# Designing a nanobody against a mixed greasy and charged site on an 8-oxo-dGTP diphosphatase

A binding site that is oily in one place and charged in the next asks a binder to do two jobs at once. The target here, 8-oxo-dGTP diphosphatase from Ligilactobacillus, poses that problem. Enzymes of this kind clear oxidized nucleotides from the cell's supply. The sequence used may be only one domain of the protein.

Target: MKPQQNIVAAVLLSGDQILTGQRQANRVGGGKYEFPGGKIEAGESARQALKREIYEELGDEVVLGPQLLVPADYEYSYAQIHIEFFYGRLQSQNLKHVAHTEFRWGTPQELAGLDWLPASRPVLDLLMQQDLRKIEFDE

The binder is a nanobody, a single antibody domain that makes most of its contacts through three loops, CDR1 to CDR3.

Starting binder: QVQLQESGGGLVQAGGSLRLSCAASGSTISLNVVGWYRQAPGKQREFVAISQSRFTVYAGSVKGRFTISRDNAKNTVYLQMNSLEPEDTAVYYCNVTTFDDEYWGQGTQVTVSA

The two are predicted to dock like this:
Amino acid sequence: MKPQQNIVAAVLLSGDQILTGQRQANRVGGGKYEFPGGKIEAGESARQALKREIYEELGDEVVLGPQLLVPADYEYSYAQIHIEFFYGRLQSQNLKHVAHTEFRWGTPQELAGLDWLPASRPVLDLLMQQDLRKIEFDE
Amino acid sequence: QVQLQESGGGLVQAGGSLRLSCAASGSTISLNVVGWYRQAPGKQREFVAISQSRFTVYAGSVKGRFTISRDNAKNTVYLQMNSLEPEDTAVYYCNVTTFDDEYWGQGTQVTVSA
């Protein structure tokens, strides 16, 4: 039985645009695009982990919104992946480049042609069906 | 390696029904994300339906008319298409998605005449 990894990721919104980051070229899956996020650590809720990860990776605080209803469970060669996606909004928009070589803002349609991690495809498909300007955040 | 084979396409009059099948080999579909996509001439491929376990979502244009399902014993995914319209004319593709890989069939043509 493969170990389980619990991951959170953010669909960060600015109007109808989302933020994607390109994985560093020298890593597994290098050059592919993904949503910012990371592992949930012991003692954290998913929302706590996501706020921490966004601060660590982007240098900004995030206001979270609802969890997206998308496929969450994936098999990988050495692990079972459980990933939860949340809408979010950055407070300052002053991005730092800690874990990614490039960040891009764009609508889901504008970004659809990028070389995304395959697990991101169902998320993009759902986002294209949503009015992203109507998403309500916790505050 | 996962290999996918679609079948069940054809010509049908508007208002009719078709059932597409997608037989998978080389891996089980029971835990995977499966989906149907379509591409009309001169247009980009678009999502039709996505399913994992009990989670299912449909594109707005087909909601209420199309139903995705699976038969794990036959390792097969289905798309039941009802109340077909000429705008549903397209090549329909089956997709299986894992965390870092995706697999596509070669497609089956659906043509809906007025």

Residues are numbered sequentially along each chain as shown, not by an antibody scheme. Every structure and every outcome below was computed; no binding was measured.

The site combines strands carrying Tyr74, Tyr76 and Ile81, a loop with Leu69, Val70 and Pro71, and a helical stretch running from Pro118 to Gln129. Charge comes from the target's Asp73, Glu75, Arg121 and Asp125. In the starting model, the binder's Phe99 in CDR3 sat against the strand residues, and Phe55 in CDR2 covered the loop. Gln52 hydrogen-bonded to the backbone of Ala72 and Asp73, while Glu102 formed a salt bridge with Arg121. Each edit below was tried on the best design so far, called the running best.

1. With Thr98→Trp, the binder likely ranked far below the running best, which stayed as it was. Thr98 is in CDR3, where it had only light contact with the target's Tyr74, Glu75, Pro118 and Ala119. With Trp, the model could not settle on a placement for the binder. Perhaps so bulky a side chain did not fit where a small one had sat.

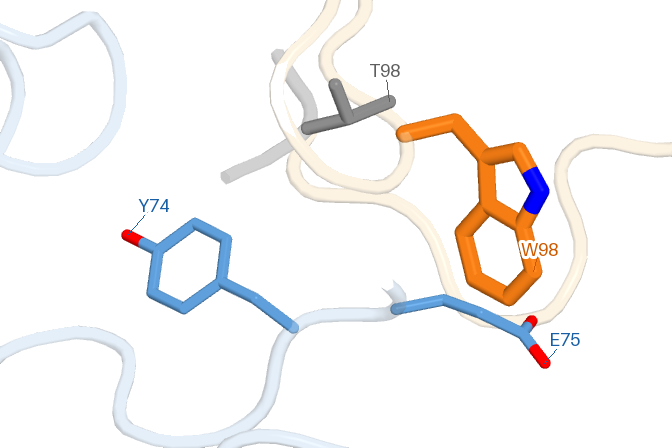
Thr98→Trp laid onto the earlier pose, with the old side chain gray, the new one orange, and the target's Tyr74 and Glu75 blue. The close-ups each come from a single predicted structure, whose polar contacts are dashed; the description keeps to bonds found in a majority of the models.

2. On this prediction, Ile50→Arg would make binding weaker, so the edit was dropped. Ile50, in CDR2, rested on the target's Pro122 and Asp125. Arg50 kept the proline contact and gained a salt bridge with Asp125. Elsewhere, however, Phe47 lost its contact with Gln129, and Gln52 lost its hydrogen bond to the backbone of Ala72. Those losses may have outweighed the new charge pair.

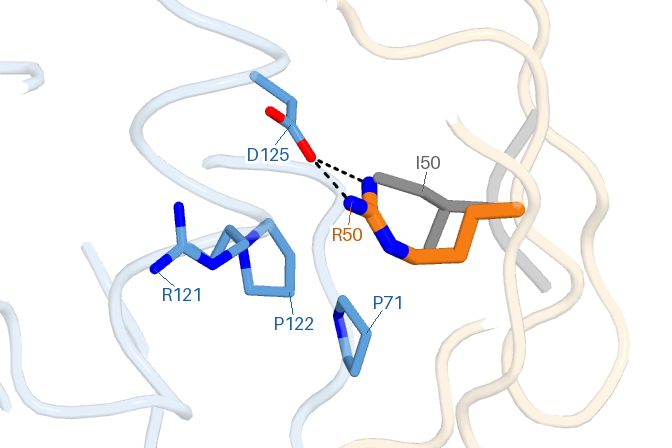
Ile50→Arg, with the target's Pro71, Arg121, Pro122 and Asp125.

3. The binding call for Ser30→Arg against the target was no change, and the running best was kept. Ser30 is in CDR1 and had no steady contact with the target. Arg30 found none either, which fits the flat result.

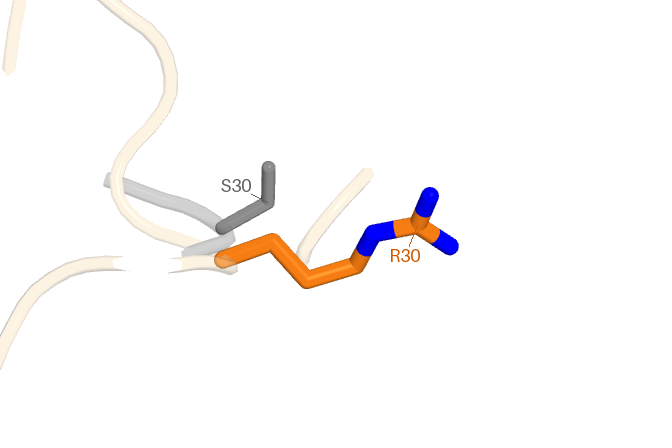
Ser30→Arg, where no target residue is close enough to be drawn.

4. Consequence of Phe99→Trp plus Asp101→Asn: strengthened binding, as predicted, and both edits were carried forward. Both positions are in CDR3. Phe99 had lain against the target's Tyr74, Tyr76, Ile81 and Ala119; Trp99 kept these and also reached Ile7 and Ile83. Its backbone hydrogen bond moved from Ala119 to Glu75. Residue 101 had only slight contact with Pro118 before and after. The larger aromatic surface may have helped, but the two edits were not tested apart.

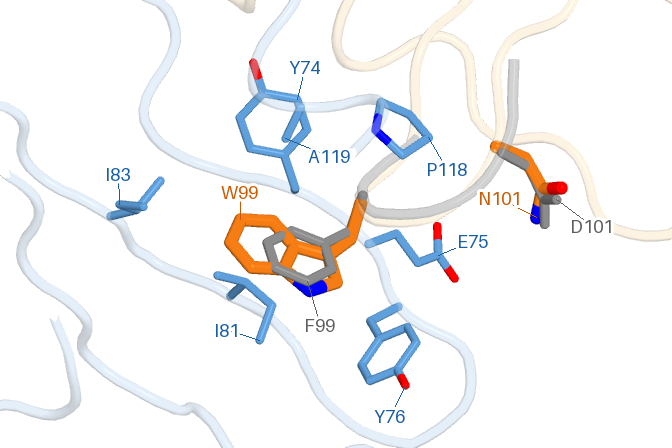
Phe99→Trp plus Asp101→Asn, with the target's Tyr74, Glu75, Tyr76, Ile81, Ile83, Pro118 and Ala119.

5. By the model's reckoning, the Asn95→Glu plus Thr98→Gly variant was a much weaker binder than the running best, and neither edit was kept. Both are in CDR3. Residue 95 had no steady target contact in either form, and Gly98 lost the light touch on Glu75. Trp99 also lost its backbone hydrogen bond to Glu75, while Phe47 and Val57 came away from Leu126. New contacts with Pro122 and Leu117 did not make up for this. The pair alone cannot say which edit did the harm.

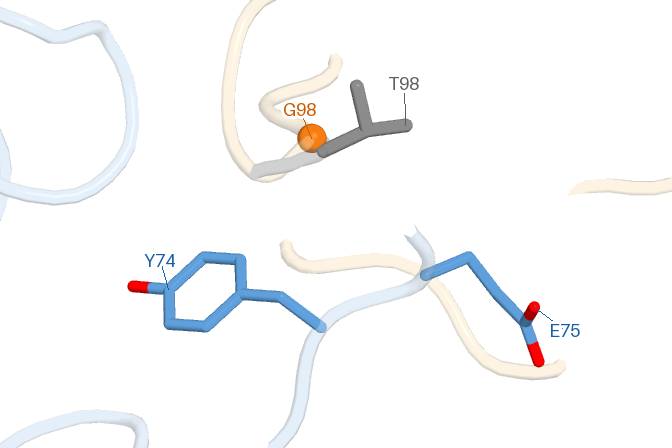
The Thr98→Gly part of the paired edit, with the target's Tyr74 and Glu75.

6. With Ala59→Leu plus Thr98→His, the binder likely ranked far below the running best, which was retained. Ala59, in CDR2, had only brushed the target's Gln129, and Thr98 had its usual light contacts in CDR3. With both changed, the model found no dependable placement. Both new side chains are larger, so crowding is possible, but the blame cannot be divided between them.

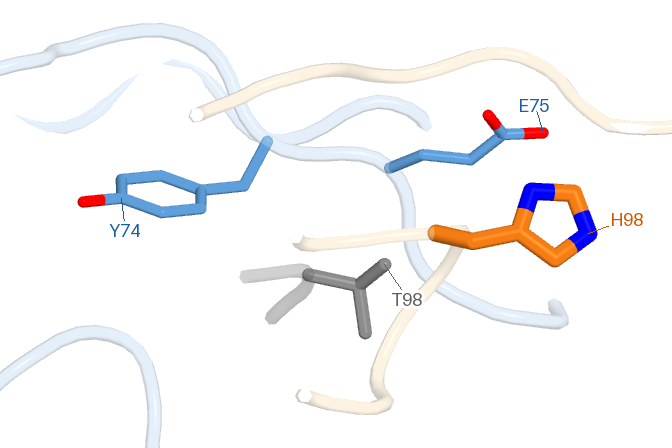
The Thr98→His part of the paired edit, laid onto the earlier pose, with the target's Tyr74 and Glu75.

7. On this prediction, Asn95→Glu alone would make binding weaker, and Asn95 stayed. This is the CDR3 change seen earlier beside Thr98→Gly, now isolated. The predicted loss was smaller than the pair's, so Glu95 was unfavorable by itself but did not account for the whole of that drop. Neither Asn nor Glu held a steady target contact here, so the contacts do not explain the result.

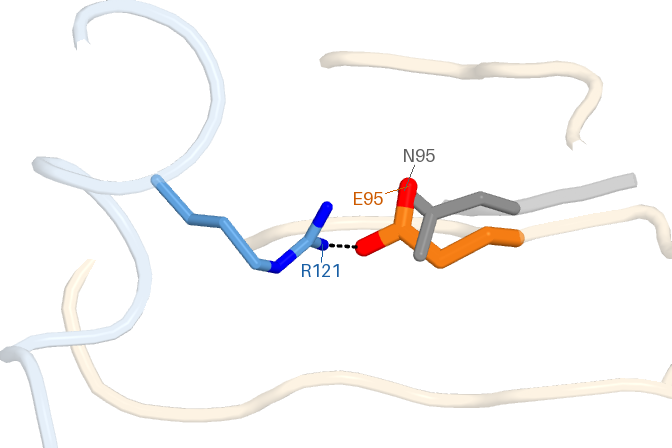
Asn95→Glu, with the target's Arg121.

8. The binding call for Trp99→Pro against the target was a large loss, and Trp99 was kept. In the running best, this CDR3 side chain lay among Ile7, Tyr74, Tyr76, Ile81, Ile83 and Ala119, with a backbone hydrogen bond to Glu75. With Pro99, no reliable pose emerged. Proline is smaller and not aromatic, so it probably could not replace that broad contact.

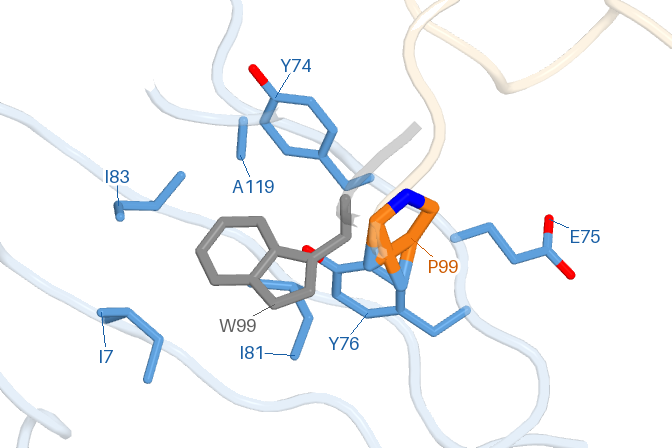
Trp99→Pro, with the target's Ile7, Tyr74, Glu75, Tyr76, Ile81, Ile83 and Ala119.

9. Consequence of Leu31→Arg: strengthened binding, by prediction, and Arg31 joined the running best. Leu31, in CDR1, had no steady target contact. Arg31 made light contact with the target's Asp73 and Gln80, and Trp99 regained its backbone hydrogen bond with Ala119 while keeping the one to Glu75. A polar side chain probably suits this polar edge better than leucine does, though the new contacts were faint.

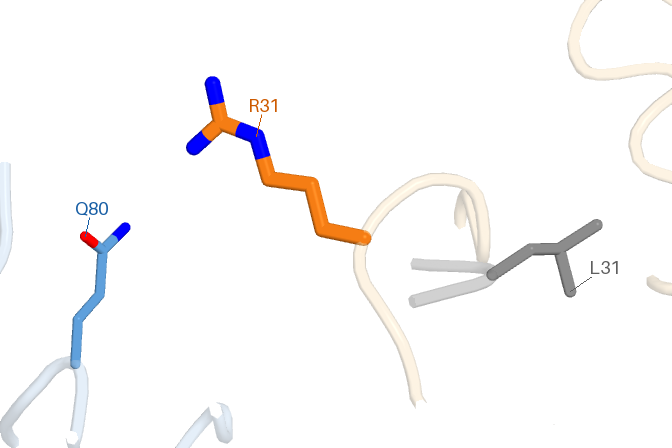
Leu31→Arg, with the old binder laid onto the new pose and the target's Gln80.

10. By the model's reckoning, the Phe55→Leu plus Trp99→Pro variant was a far weaker binder than the running best, so both aromatics stayed. Phe55, in CDR2, had covered the target's Leu69, Val70 and Pro71, while Trp99 filled the strand-side patch and also touched Leu117. With both replaced, the pose was not trustworthy. Trp99→Pro had already been predicted to do severe damage alone, so this design says little about Phe55→Leu.

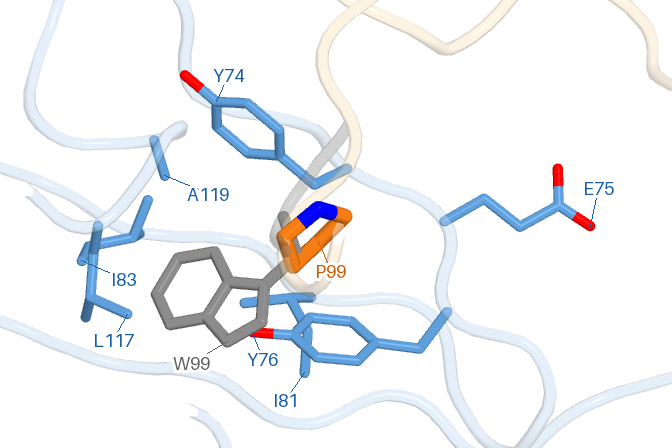
The Trp99→Pro part of the paired edit, with the target's Tyr74, Glu75, Tyr76, Ile81, Ile83, Leu117 and Ala119.

11. With Thr97→Lys, the binder likely ranked below the running best, and the edit was set aside. Thr97, in CDR3, sat on the target's Pro118. Lys97 gave up that contact and lay against Arg121 and Pro122 instead. Placing a positive side chain beside the target's positive arginine is a plausible reason for the loss.

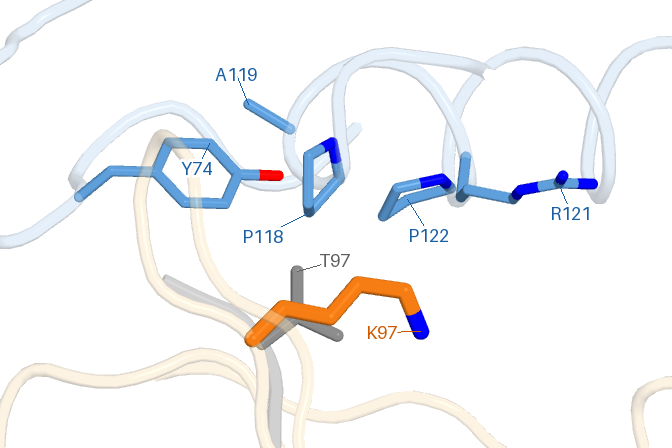
Thr97→Lys, with the target's Tyr74, Pro118, Ala119, Arg121 and Pro122.

12. On this prediction, Gln52→Asp would make binding no different, and Gln52 was retained. Both side chains, in CDR2, hydrogen-bonded to the backbone of the target's Ala72 and Asp73 and touched Pro71. Asp52 also put a negative charge near Asp73, and Phe55 lost its contact with Pro71. Meanwhile, Arg31 gained contacts with Glu75 and Gln80. These gains may have offset the cost.

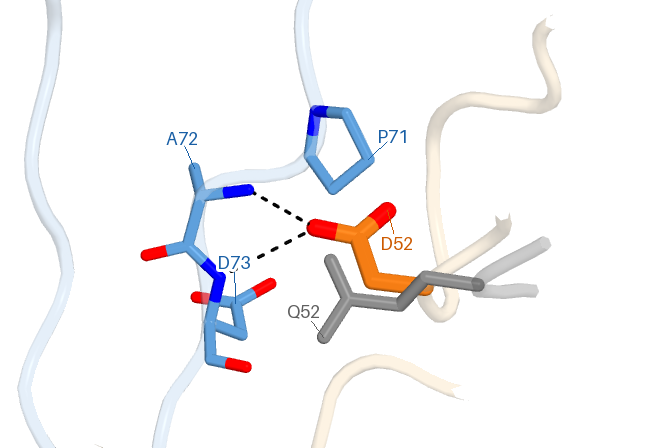
Gln52→Asp, with the target's Pro71, Ala72 and Asp73.

13. The binding call for Asn32→His against the target was no change, so Asn32 stayed. In CDR1, Asn32 had only grazed the target's Glu75, whereas His32 hydrogen-bonded to it. The extra bond brought no predicted advantage, and the contacts do not show why.

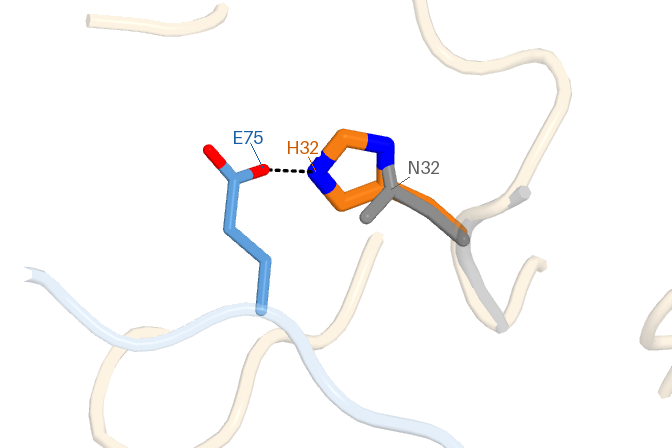
Asn32→His, with the target's Glu75.

14. Consequence of Val57→Ala: strengthened binding in the model, and Ala57 was carried forward. Val57, in CDR2, had no steady target contact in the running best. The smaller Ala57 rested on the target's Leu126, and Phe55 reached that leucine too. A slimmer side chain may let the two surfaces sit closer here.

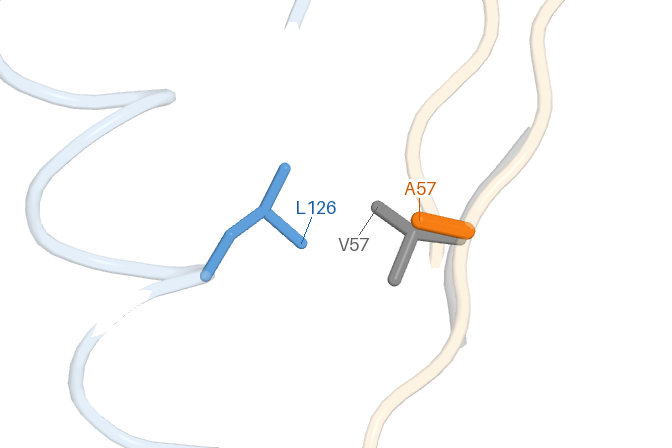
Val57→Ala, with the target's Leu126.

15. By the model's reckoning, the Ala57→Lys plus Ala59→Leu variant was a weaker binder than the running best, and both alanines were kept. Both are in CDR2. Lys57 still lay on the target's Leu126, and Leu59 still only skimmed Gln129. The listed contacts therefore do not explain the loss, nor can it be assigned to either edit.

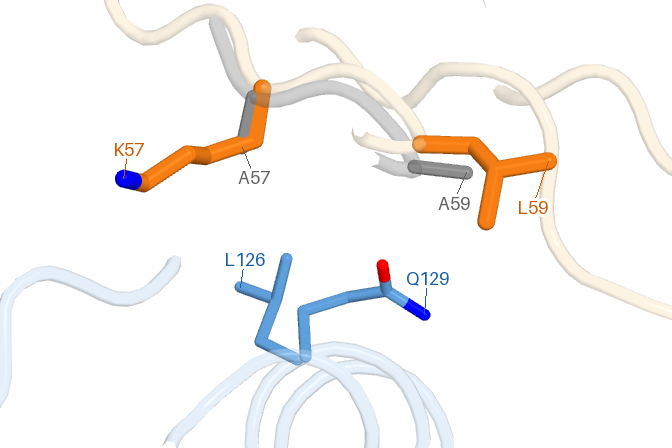
Ala57→Lys plus Ala59→Leu, with the target's Leu126 and Gln129.

16. With Arg31→Tyr plus Asn101→Val, the binder likely ranked alongside the running best, which was left unchanged. Tyr31, in CDR1, kept a light touch on the target's Asp73 but lost the one on Gln80. In CDR3, Val101 grazed Pro118 just as Asn101 had. With so little contact at either position, a flat result is unsurprising.

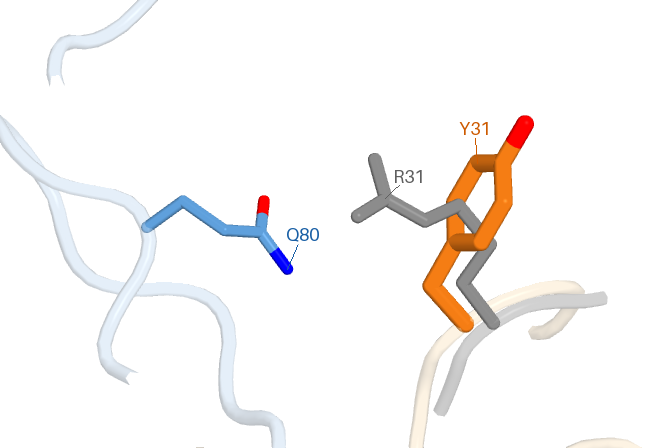
The Arg31→Tyr part of the paired edit, with the target's Gln80.

The overall best was therefore the design that added Val57→Ala. It carries Leu31→Arg, Val57→Ala, Phe99→Trp and Asp101→Asn, and it was predicted to bind far better than the start.

Final binder: QVQLQESGGGLVQAGGSLRLSCAASGSTISRNVVGWYRQAPGKQREFVAISQSRFTAYAGSVKGRFTISRDNAKNTVYLQMNSLEPEDTAVYYCNVTTWDNEYWGQGTQVTVSA

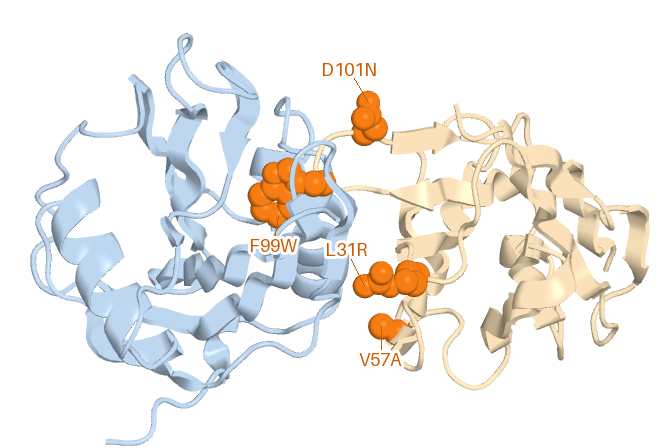
The whole final complex, with the target pale blue, the binder pale orange, and the side chains that differ from the start shown as orange spheres.

What does this target want from a binder? The predictions favor a broad aromatic side chain at position 99, set among the target's Ile7, Tyr74, Tyr76, Ile81 and Ile83. Trp99 came in alongside Asp101→Asn, so its own share of that gain is unproven, but replacing it with proline was predicted to be ruinous. Phe55 covers the greasy loop and Leu126, though no design tested it alone.

Around these anchors, small side chains fared best. Thr98 is best left alone: Trp failed there by itself, while Gly and His failed only in company. Ala57 was favored over valine, and Thr97 over lysine, which ended up beside Arg121. At position 50, greasy isoleucine was preferred to arginine, despite the salt bridge arginine gained.

The polar edge near Asp73 and Gln80 favored arginine over leucine at position 31, and tyrosine may serve as well. Position 52 needs a side chain that can hydrogen-bond to the backbone of Ala72 and Asp73; Gln and Asp were predicted to be equivalent. Glutamate at position 95 is worth avoiding, even though the contacts give no reason. The broader caution is that a new hydrogen bond or salt bridge did not by itself predict a better binder.